# Fitting a nanobody to a CopG family regulator

An aspartate on a helix of the target, a CopG family transcriptional regulator from Chloroflexota, meets a lysine, a threonine and a tryptophan of the starting nanobody.

Target sequence: MSETEKITINIGSVDLGRVDLLVQEGFYSSRSDFVRTAIRNQLERQKKAVDSITSRKSMVIGTLSFTRHELEQKRDENEMINVKVIGMLILTDDVTPQLALDTIQSLTVRGVFKAPDDVKEALVDRLH

Starting nanobody: EVQLVESGGGLVQAGGSLRLSCVASGINIEDYAIAWYRQPPGNERDWVATIEGDATYYADSVKGRFTVSRDNAKNTLYLQMNSLEPEDTATYYCWDKDSKIWGQGTLVTVSS

Modelled complex:
């Protein structure tokens, strides 16, 4: 199962009533199904805008992960990385705070950031 | 073979202090990132503190009250817990990020 994130939004009563009618009549299996479909459709309509922004800002769309070994290689090469992701960023649970500080200069994550809690604490000032 | 053995848990009144120990074998704790976790009754394990080299990191809920330290000669990690609150009641575990080995845990109960 892919990682997901919960959002909470306020929707006007008439719009929500129309969504519920569509769910009742079987056009969608649930409110959540309607919302996910609507989001996907609207993102498809905005595809050129998103692609343009991500190209200009050098962002990665999708899931990006770094293992302990990969970060150790960056440290051995004295390389600092700047991470820009739309989607999910994963730092594996064996990444240590010092390794993260030695290799990651900045993080911009739009979506989900999954990492050990002590690493998140160490990186708090590098999140944008 | 890596083994971690926690000790020092017990019953303590709110406002009191307790020092937990984690004795390691099979690794030299000086060279590794070692963490304290705790599992309150009926809940999941929560991160408490980590020591790596000279650096220490703490969860917001324990900052200023807990101190992690290390005695390299005894290969032992300590967690000094001051100003204990009933919310600190949990089984405390040490964990080594490299070997991914957990200790067996030591129970701390803080009474009001």
């Amino acid at each position: 199962m892919s990682e997901t994130e919960k959002i909470t939004i306020n929707i006007g009563s008439v719009d929500l009533g129309r969504v519920d009618l569509l769910v009742q009549e079987g056009f969608y299996s649930s409110r959540s199904d309607f919302v996910r479909t609507a989001i996907r459709n609207q993102l498809e309509r905005q595809k050129k805008a998103v692609d343009s922004i991500t190209s200009r800002k050098s962002m990665v769309i999708g899931t990006l992960s770094f293992t302990r070994h990969e970060l150790e290689q960056k440290r051995d090469e004295n390389e600092m990385i700047n991470v820009k992701v739309i989607g999910m960023l994963i730092l594996t649970d064996d990444v240590t705070p010092q390794l993260a500080l030695d290799t990651i200069q900045s993080l911009t994550v739009r979506g989900v950031f999954k990492a050990p809690d002590d690493v998140k604490e160490a990186l708090v000032d590098r999140l944008h | 073979e890596v083994q971690l053995v926690e000790s020092g848990g017990g019953l303590v009144q709110a406002g009191g202090s307790l020092r937990l120990s984690c004795v390691a074998s099979g690794i030299n704790i000086e060279d590794y990132a070692i963490a304290w976790y705790r599992q309150p009754p009926g809940n999941e394990r929560d991160w408490v503190a980590t020591i790596e080299g000279d650096a220490t990191y703490y969860a917001d809920s324990v900052k200023g009250r807990f101190t992690v330290s290390r005695d390299n000669a005894k290969n032992t990690l300590y967690l000094q817990m001051n100003s204990l609150e009933p919310e600190d009641t949990a089984t405390y575990y040490c964990w080594d990020k490299d070997s991914k080995i957990w200790g067996q845990g030591t129970l701390v109960t803080v009474s009001s």

That residue is target Asp118. Numbering is sequential along each chain and follows no antibody scheme. All structures, and all verdicts on whether binding rises, falls or holds, are computed rather than measured. Each mutant is built on and compared with the template, the best design so far, which changes only where stated.

## CDR3 and its neighbours

Evaluate the effect of K97N and K100E on affinity for the target.

Prediction: Affinity decreases sharply. Binder Lys97 forms a salt bridge with target Asp118 and a hydrogen bond to the target's Val95 backbone, while binder Lys100 rests against target Asp94. The mutant has no reliable pose, plausibly because it gives up both positive charges beside acidic residues.

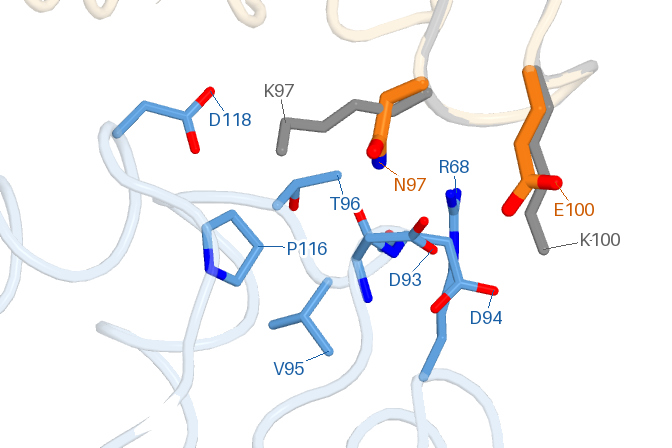
K97N and K100E overlaid near target Asp94 and Asp118, with old side chains gray, new ones orange and target residues blue. These views use one predicted model apiece and draw its polar contacts as dashes; the text counts only contacts that most of the models share.

How would K97L with D98P change the interaction?

Prediction: It would weaken it greatly. The binder's salt bridges to target Asp118 and Arg68 become impossible, and no convincing complex emerges. Proline may also distort CDR3.

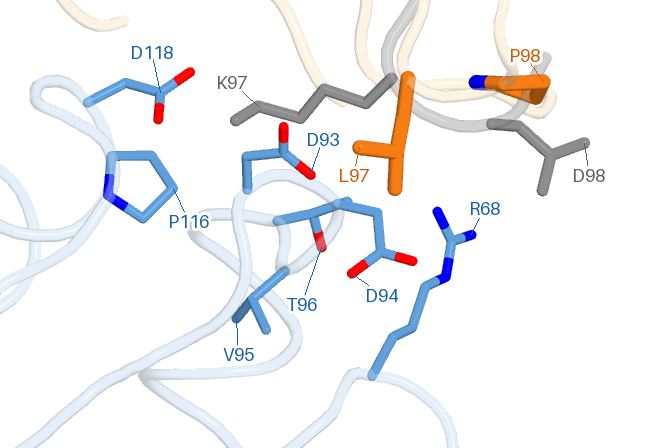
K97L and D98P overlaid near target Arg68 and Asp118.

Does the Y32D, D98Q mutant bind less or more avidly than the template?

Prediction: More avidly, and it becomes the template. Binder Tyr32 has no lasting contact, whereas Asp32 takes over the salt bridge to target Arg68, against which binder Gln98 now lies. Binder Lys97 also gains packing against target Asp94 and Val95. Moving the acid to CDR1 may let CDR3 settle better, though neither mutation is tested alone.

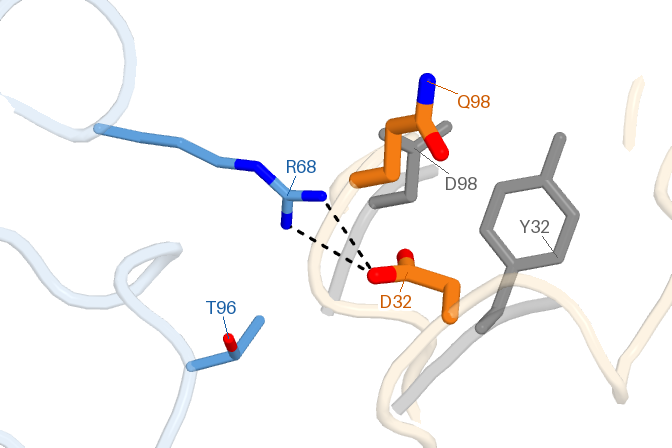
Y32D and D98Q with target Arg68 and Thr96.

## CDR2 and the flanking charges

Do D32W and E52H strengthen binding?

Prediction: No, binding gets much weaker. Tryptophan cannot pair electrostatically with target Arg68 as aspartate does, and histidine probably cannot reproduce binder Glu52's hydrogen bonds to target Thr96 and the target's Gln98 backbone. The mutant's placement is uncertain.

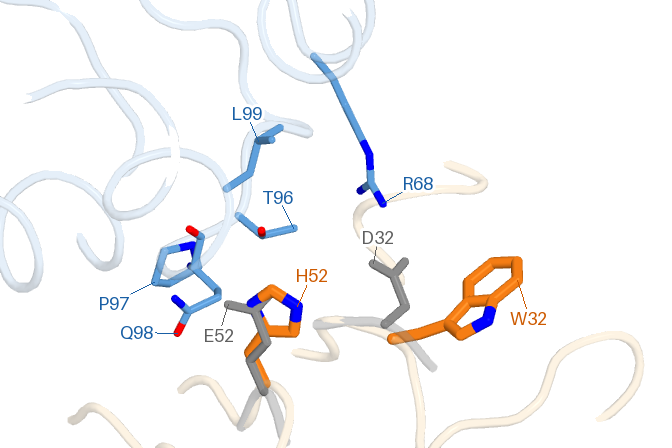
D32W and E52H overlaid near target Arg68, Thr96 and Gln98.

Are Y57L and K100R likely to hurt the interaction?

Prediction: Yes, badly. Binder Tyr57 covers target Pro97 and Ala122, and binder Lys100 pairs with target Asp94. No dependable pose remains although the charge is kept, so ring loss or arginine's different shape could be responsible.

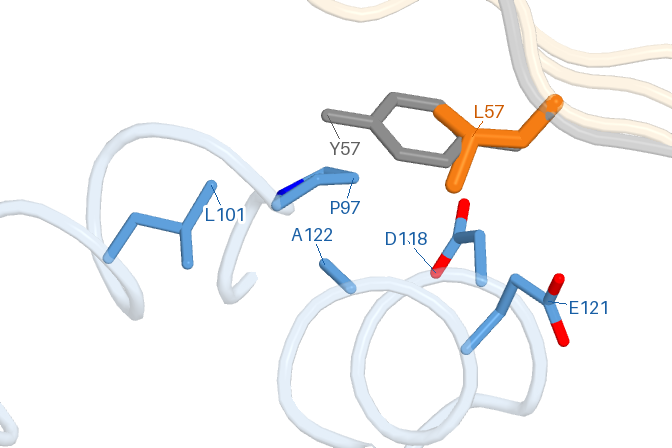
Y57L overlaid near target Pro97 and Ala122.

Say what K97D and K100E do to the interaction.

Prediction: They loosen it severely. Lysines that pair with target Asp118 and Asp94 both become acids. Repulsion would explain why the mutant finds no clear position.

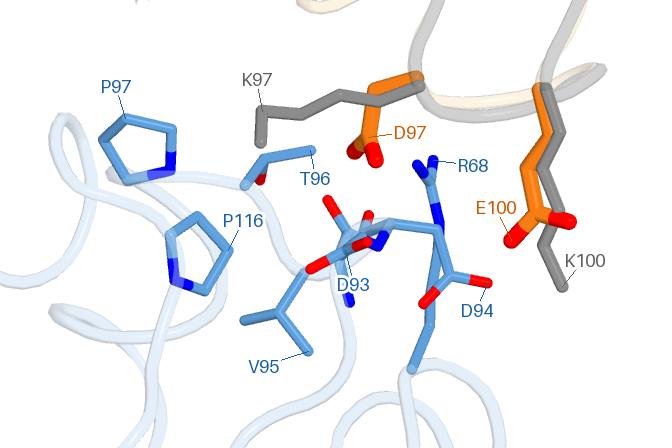
K97D and K100E overlaid near target Asp93, Asp94 and Val95.

Evaluate the effect of E52Q and Y57R on affinity.

Prediction: Affinity falls steeply. Neutral glutamine may accept hydrogen bonds from target Thr96 and Gln98 less well than glutamate, while arginine brings charge to the target's nonpolar Pro97 and Ala122. Without a trustworthy pose, both explanations are tentative.

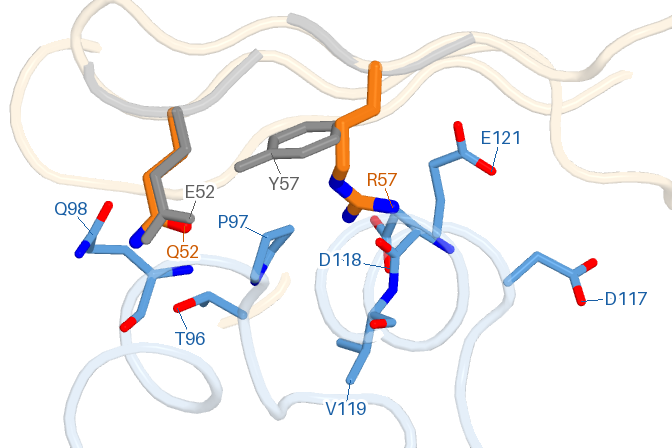
E52Q and Y57R overlaid near target Thr96, Pro97 and Gln98.

How would K97N with Q98D change the interaction?

Prediction: It would weaken it markedly. The nanobody docks differently: its residue 97 leaves target Asp118 to touch target Arg110 and hydrogen-bond to the target's Gly111 backbone. Binder residue 98 loses target Arg68 and finds no steady partner. This suggests that the lysine helps fix the original orientation.

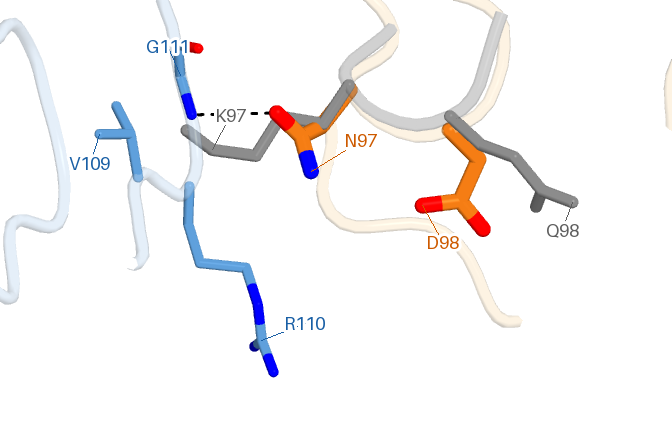
K97N and Q98D, with the template overlaid, near target Arg110 and Gly111.

Does the Y57M, Q98E mutant bind less or more avidly?

Prediction: Far less avidly. Flexible methionine replaces the ring over target Pro97 and Ala122, and no settled complex appears. Glutamate might seem to suit target Arg68, but binder Asp32 already supplies a negative charge there.

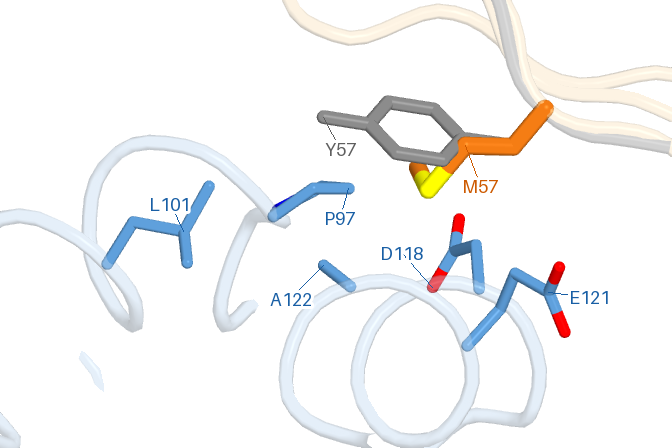
Y57M overlaid near target Pro97 and Ala122.

Do E52D and Y57L strengthen binding?

Prediction: No, it becomes far weaker. Aspartate keeps the charge but may be too short to reach target Thr96 and Gln98, while leucine offers target Pro97 no flat face. The binding mode is unresolved.

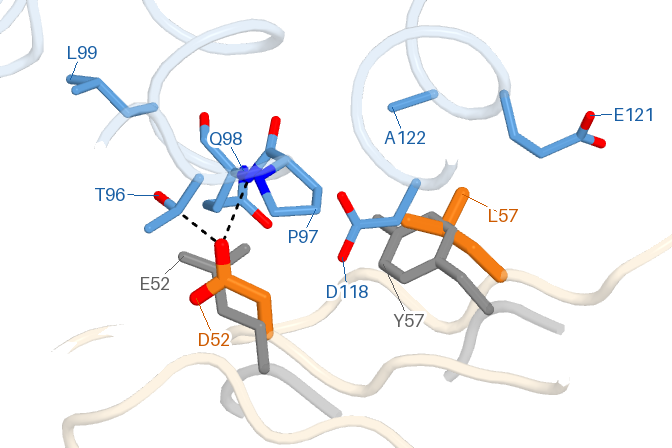
E52D and Y57L with target Thr96, Pro97 and Gln98.

Are D32L and Y57L likely to hurt the interaction?

Prediction: Yes, considerably. Binder Leu57 still reaches target Pro97 and Ala122, and touches target Asp118 too. However, binder Leu32 loses the bridge to target Arg68, and binder Lys97 loses its backbone hydrogen bonds to target Asp93 and Val95. The damage apparently spreads beyond the mutated positions.

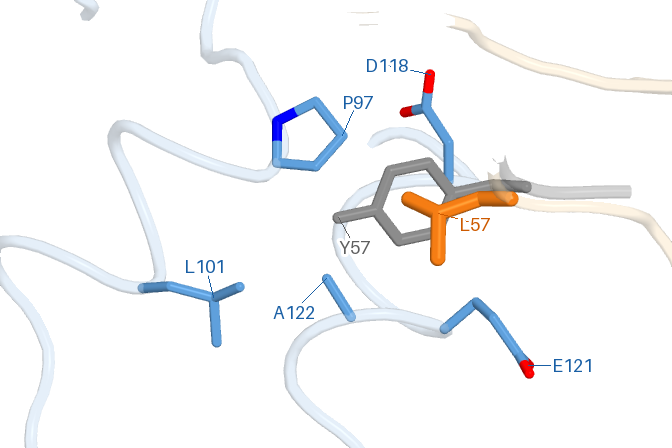
Y57L with target Pro97, Asp118 and Ala122.

Say what D32S and Y57R do to the interaction.

Prediction: They loosen it greatly. Serine has no charge to offer target Arg68, and arginine probably fits target Pro97 and Ala122 less well than an aromatic ring. The mutant cannot be placed with confidence.

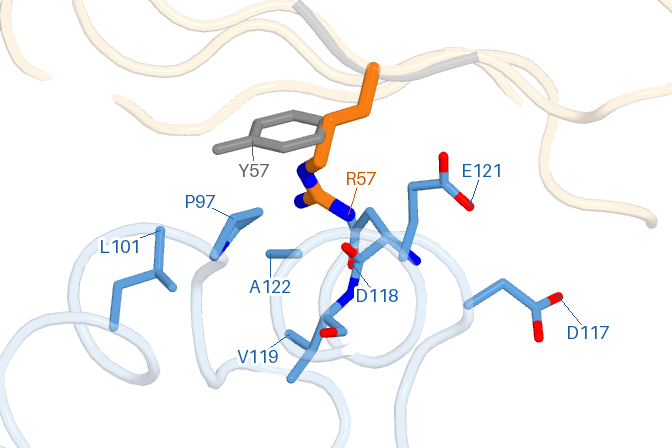
Y57R overlaid near target Pro97, Glu121 and Ala122.

## The target's acidic loop and helix

Evaluate the effect of D32Y and K100H on affinity.

Prediction: Affinity drops substantially. With glutamine now at binder position 98, restoring tyrosine leaves target Arg68 without an acidic partner. Mostly neutral histidine probably also forfeits the bridge to target Asp94. No firm pose results.

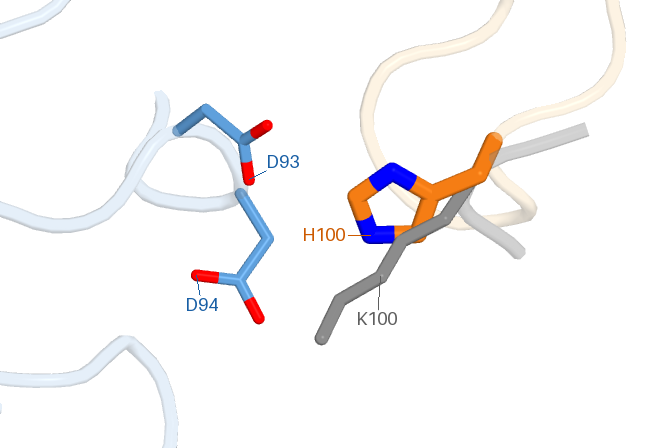
K100H with target Asp93 and Asp94.

How would W95F with Q98I change the interaction?

Prediction: It would weaken it drastically. The binder's ring beside target Asp93 shrinks, and its polar contact with target Arg68 gives way to a hydrophobic side chain. These modest contacts do not readily explain losing a defined pose.

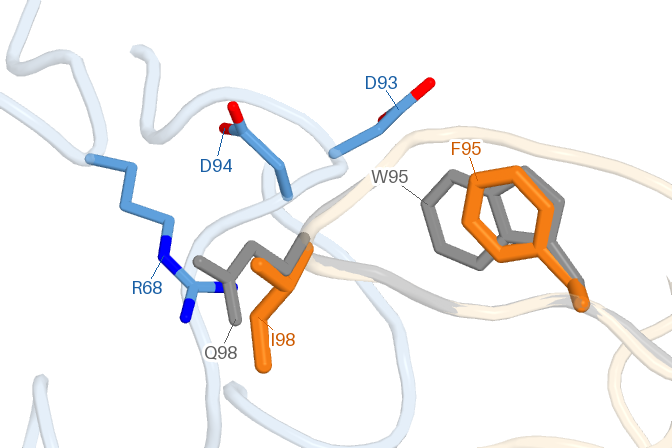
W95F and Q98I overlaid near target Arg68 and Asp93.

Does the D32N, T50E mutant bind less or more avidly?

Prediction: Much less avidly. Binder Thr50 hydrogen-bonds to target Asp118, which glutamate would probably crowd and repel. Asparagine also removes the charge facing target Arg68, and the docking becomes uncertain.

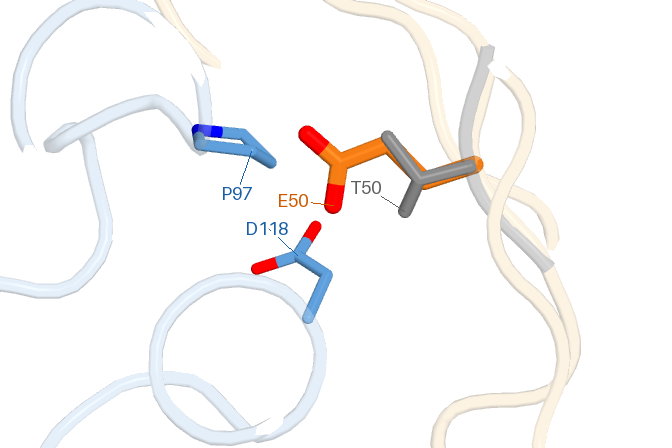
T50E overlaid near target Pro97 and Asp118.

Do Y57W and W95R strengthen binding?

Prediction: Yes, greatly, and this mutant becomes the template. Binder Trp57 keeps target Pro97 and Ala122 and extends to target Glu121, plausibly burying more surface. Binder Arg95 only grazes target Asp93, where tryptophan had packed, though its charge may suit the acidic loop. Binder Lys97 gives up its hydrogen bond to the target's Asp93 backbone and its packing against target Val95. The gain belongs to the two mutations jointly.

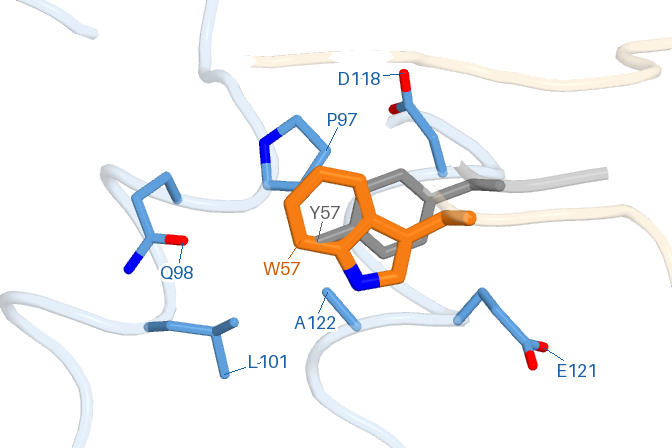
Y57W with target Pro97, Glu121 and Ala122.

Are T50V and K97W likely to hurt the interaction?

Prediction: Yes, severely. Valine resembles threonine but lacks its hydroxyl, and tryptophan lacks lysine's charge. Target Asp118 thus loses both polar partners, a likely reason that no credible pose survives.

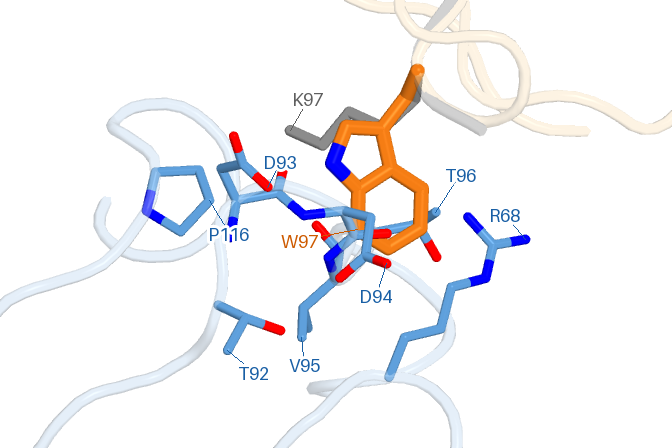
K97W overlaid near target Asp94, Val95 and Thr96.

Say what T50R and K100Y do to the interaction.

Prediction: They loosen it sharply. Despite its attractive charge, arginine may be too large for threonine's place against target Pro97 and Asp118. Tyrosine removes the salt bridge that binder Lys100 now makes with target Asp93. The mutant's position remains undefined.

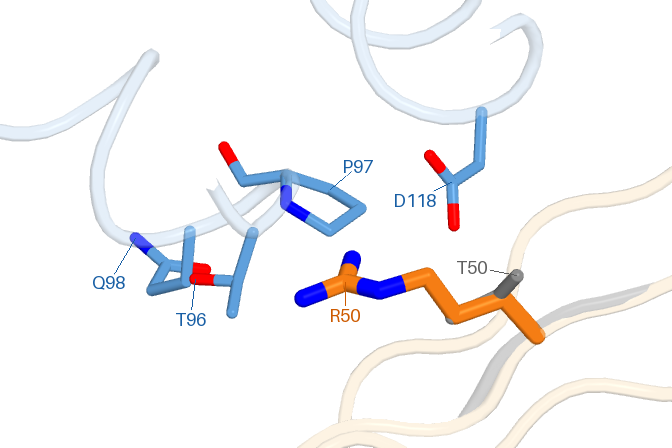
T50R overlaid near target Pro97 and Asp118.

## The whole interface

The best design carries Y32D, Y57W, W95R and D98Q. Its interface is modelled with confidence, and it is predicted to bind far better than the starting nanobody.

Final sequence: EVQLVESGGGLVQAGGSLRLSCVASGINIEDDAIAWYRQPPGNERDWVATIEGDATWYADSVKGRFTVSRDNAKNTLYLQMNSLEPEDTATYYCRDKQSKIWGQGTLVTVSS

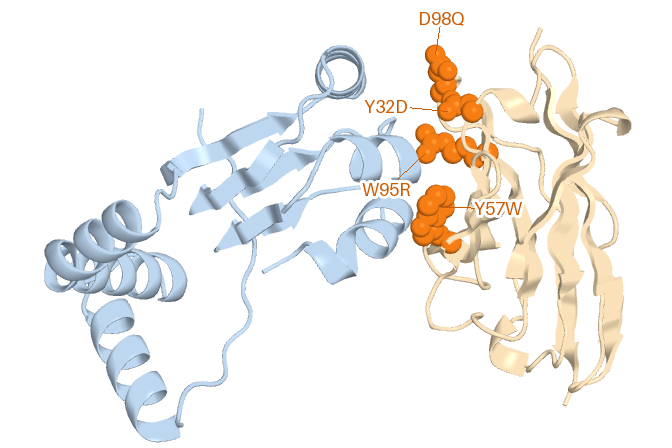
The final complex, with the target pale blue, the binder pale orange and mutated side chains as orange spheres.

The predictions favor a binder that meets target Asp118 with a lysine at 97 and a small hydroxyl side chain at 50, and keeps a lysine at 100 beside target Asp93 and Asp94. They also favor glutamate at 52 for hydrogen bonds to target Thr96 and Gln98, and aspartate at 32 with glutamine at 98 around target Arg68. Over target Pro97, Glu121 and Ala122 they prefer a broad aromatic ring at 57, accompanied by arginine at 95 near the acidic loop.

Because mutations come in pairs, each single-position preference is an inference. The predictions argue against placing acids opposite the target's aspartates, putting bulk at 50, using a nonaromatic side chain at 57, or leaving target Arg68 without a salt bridge.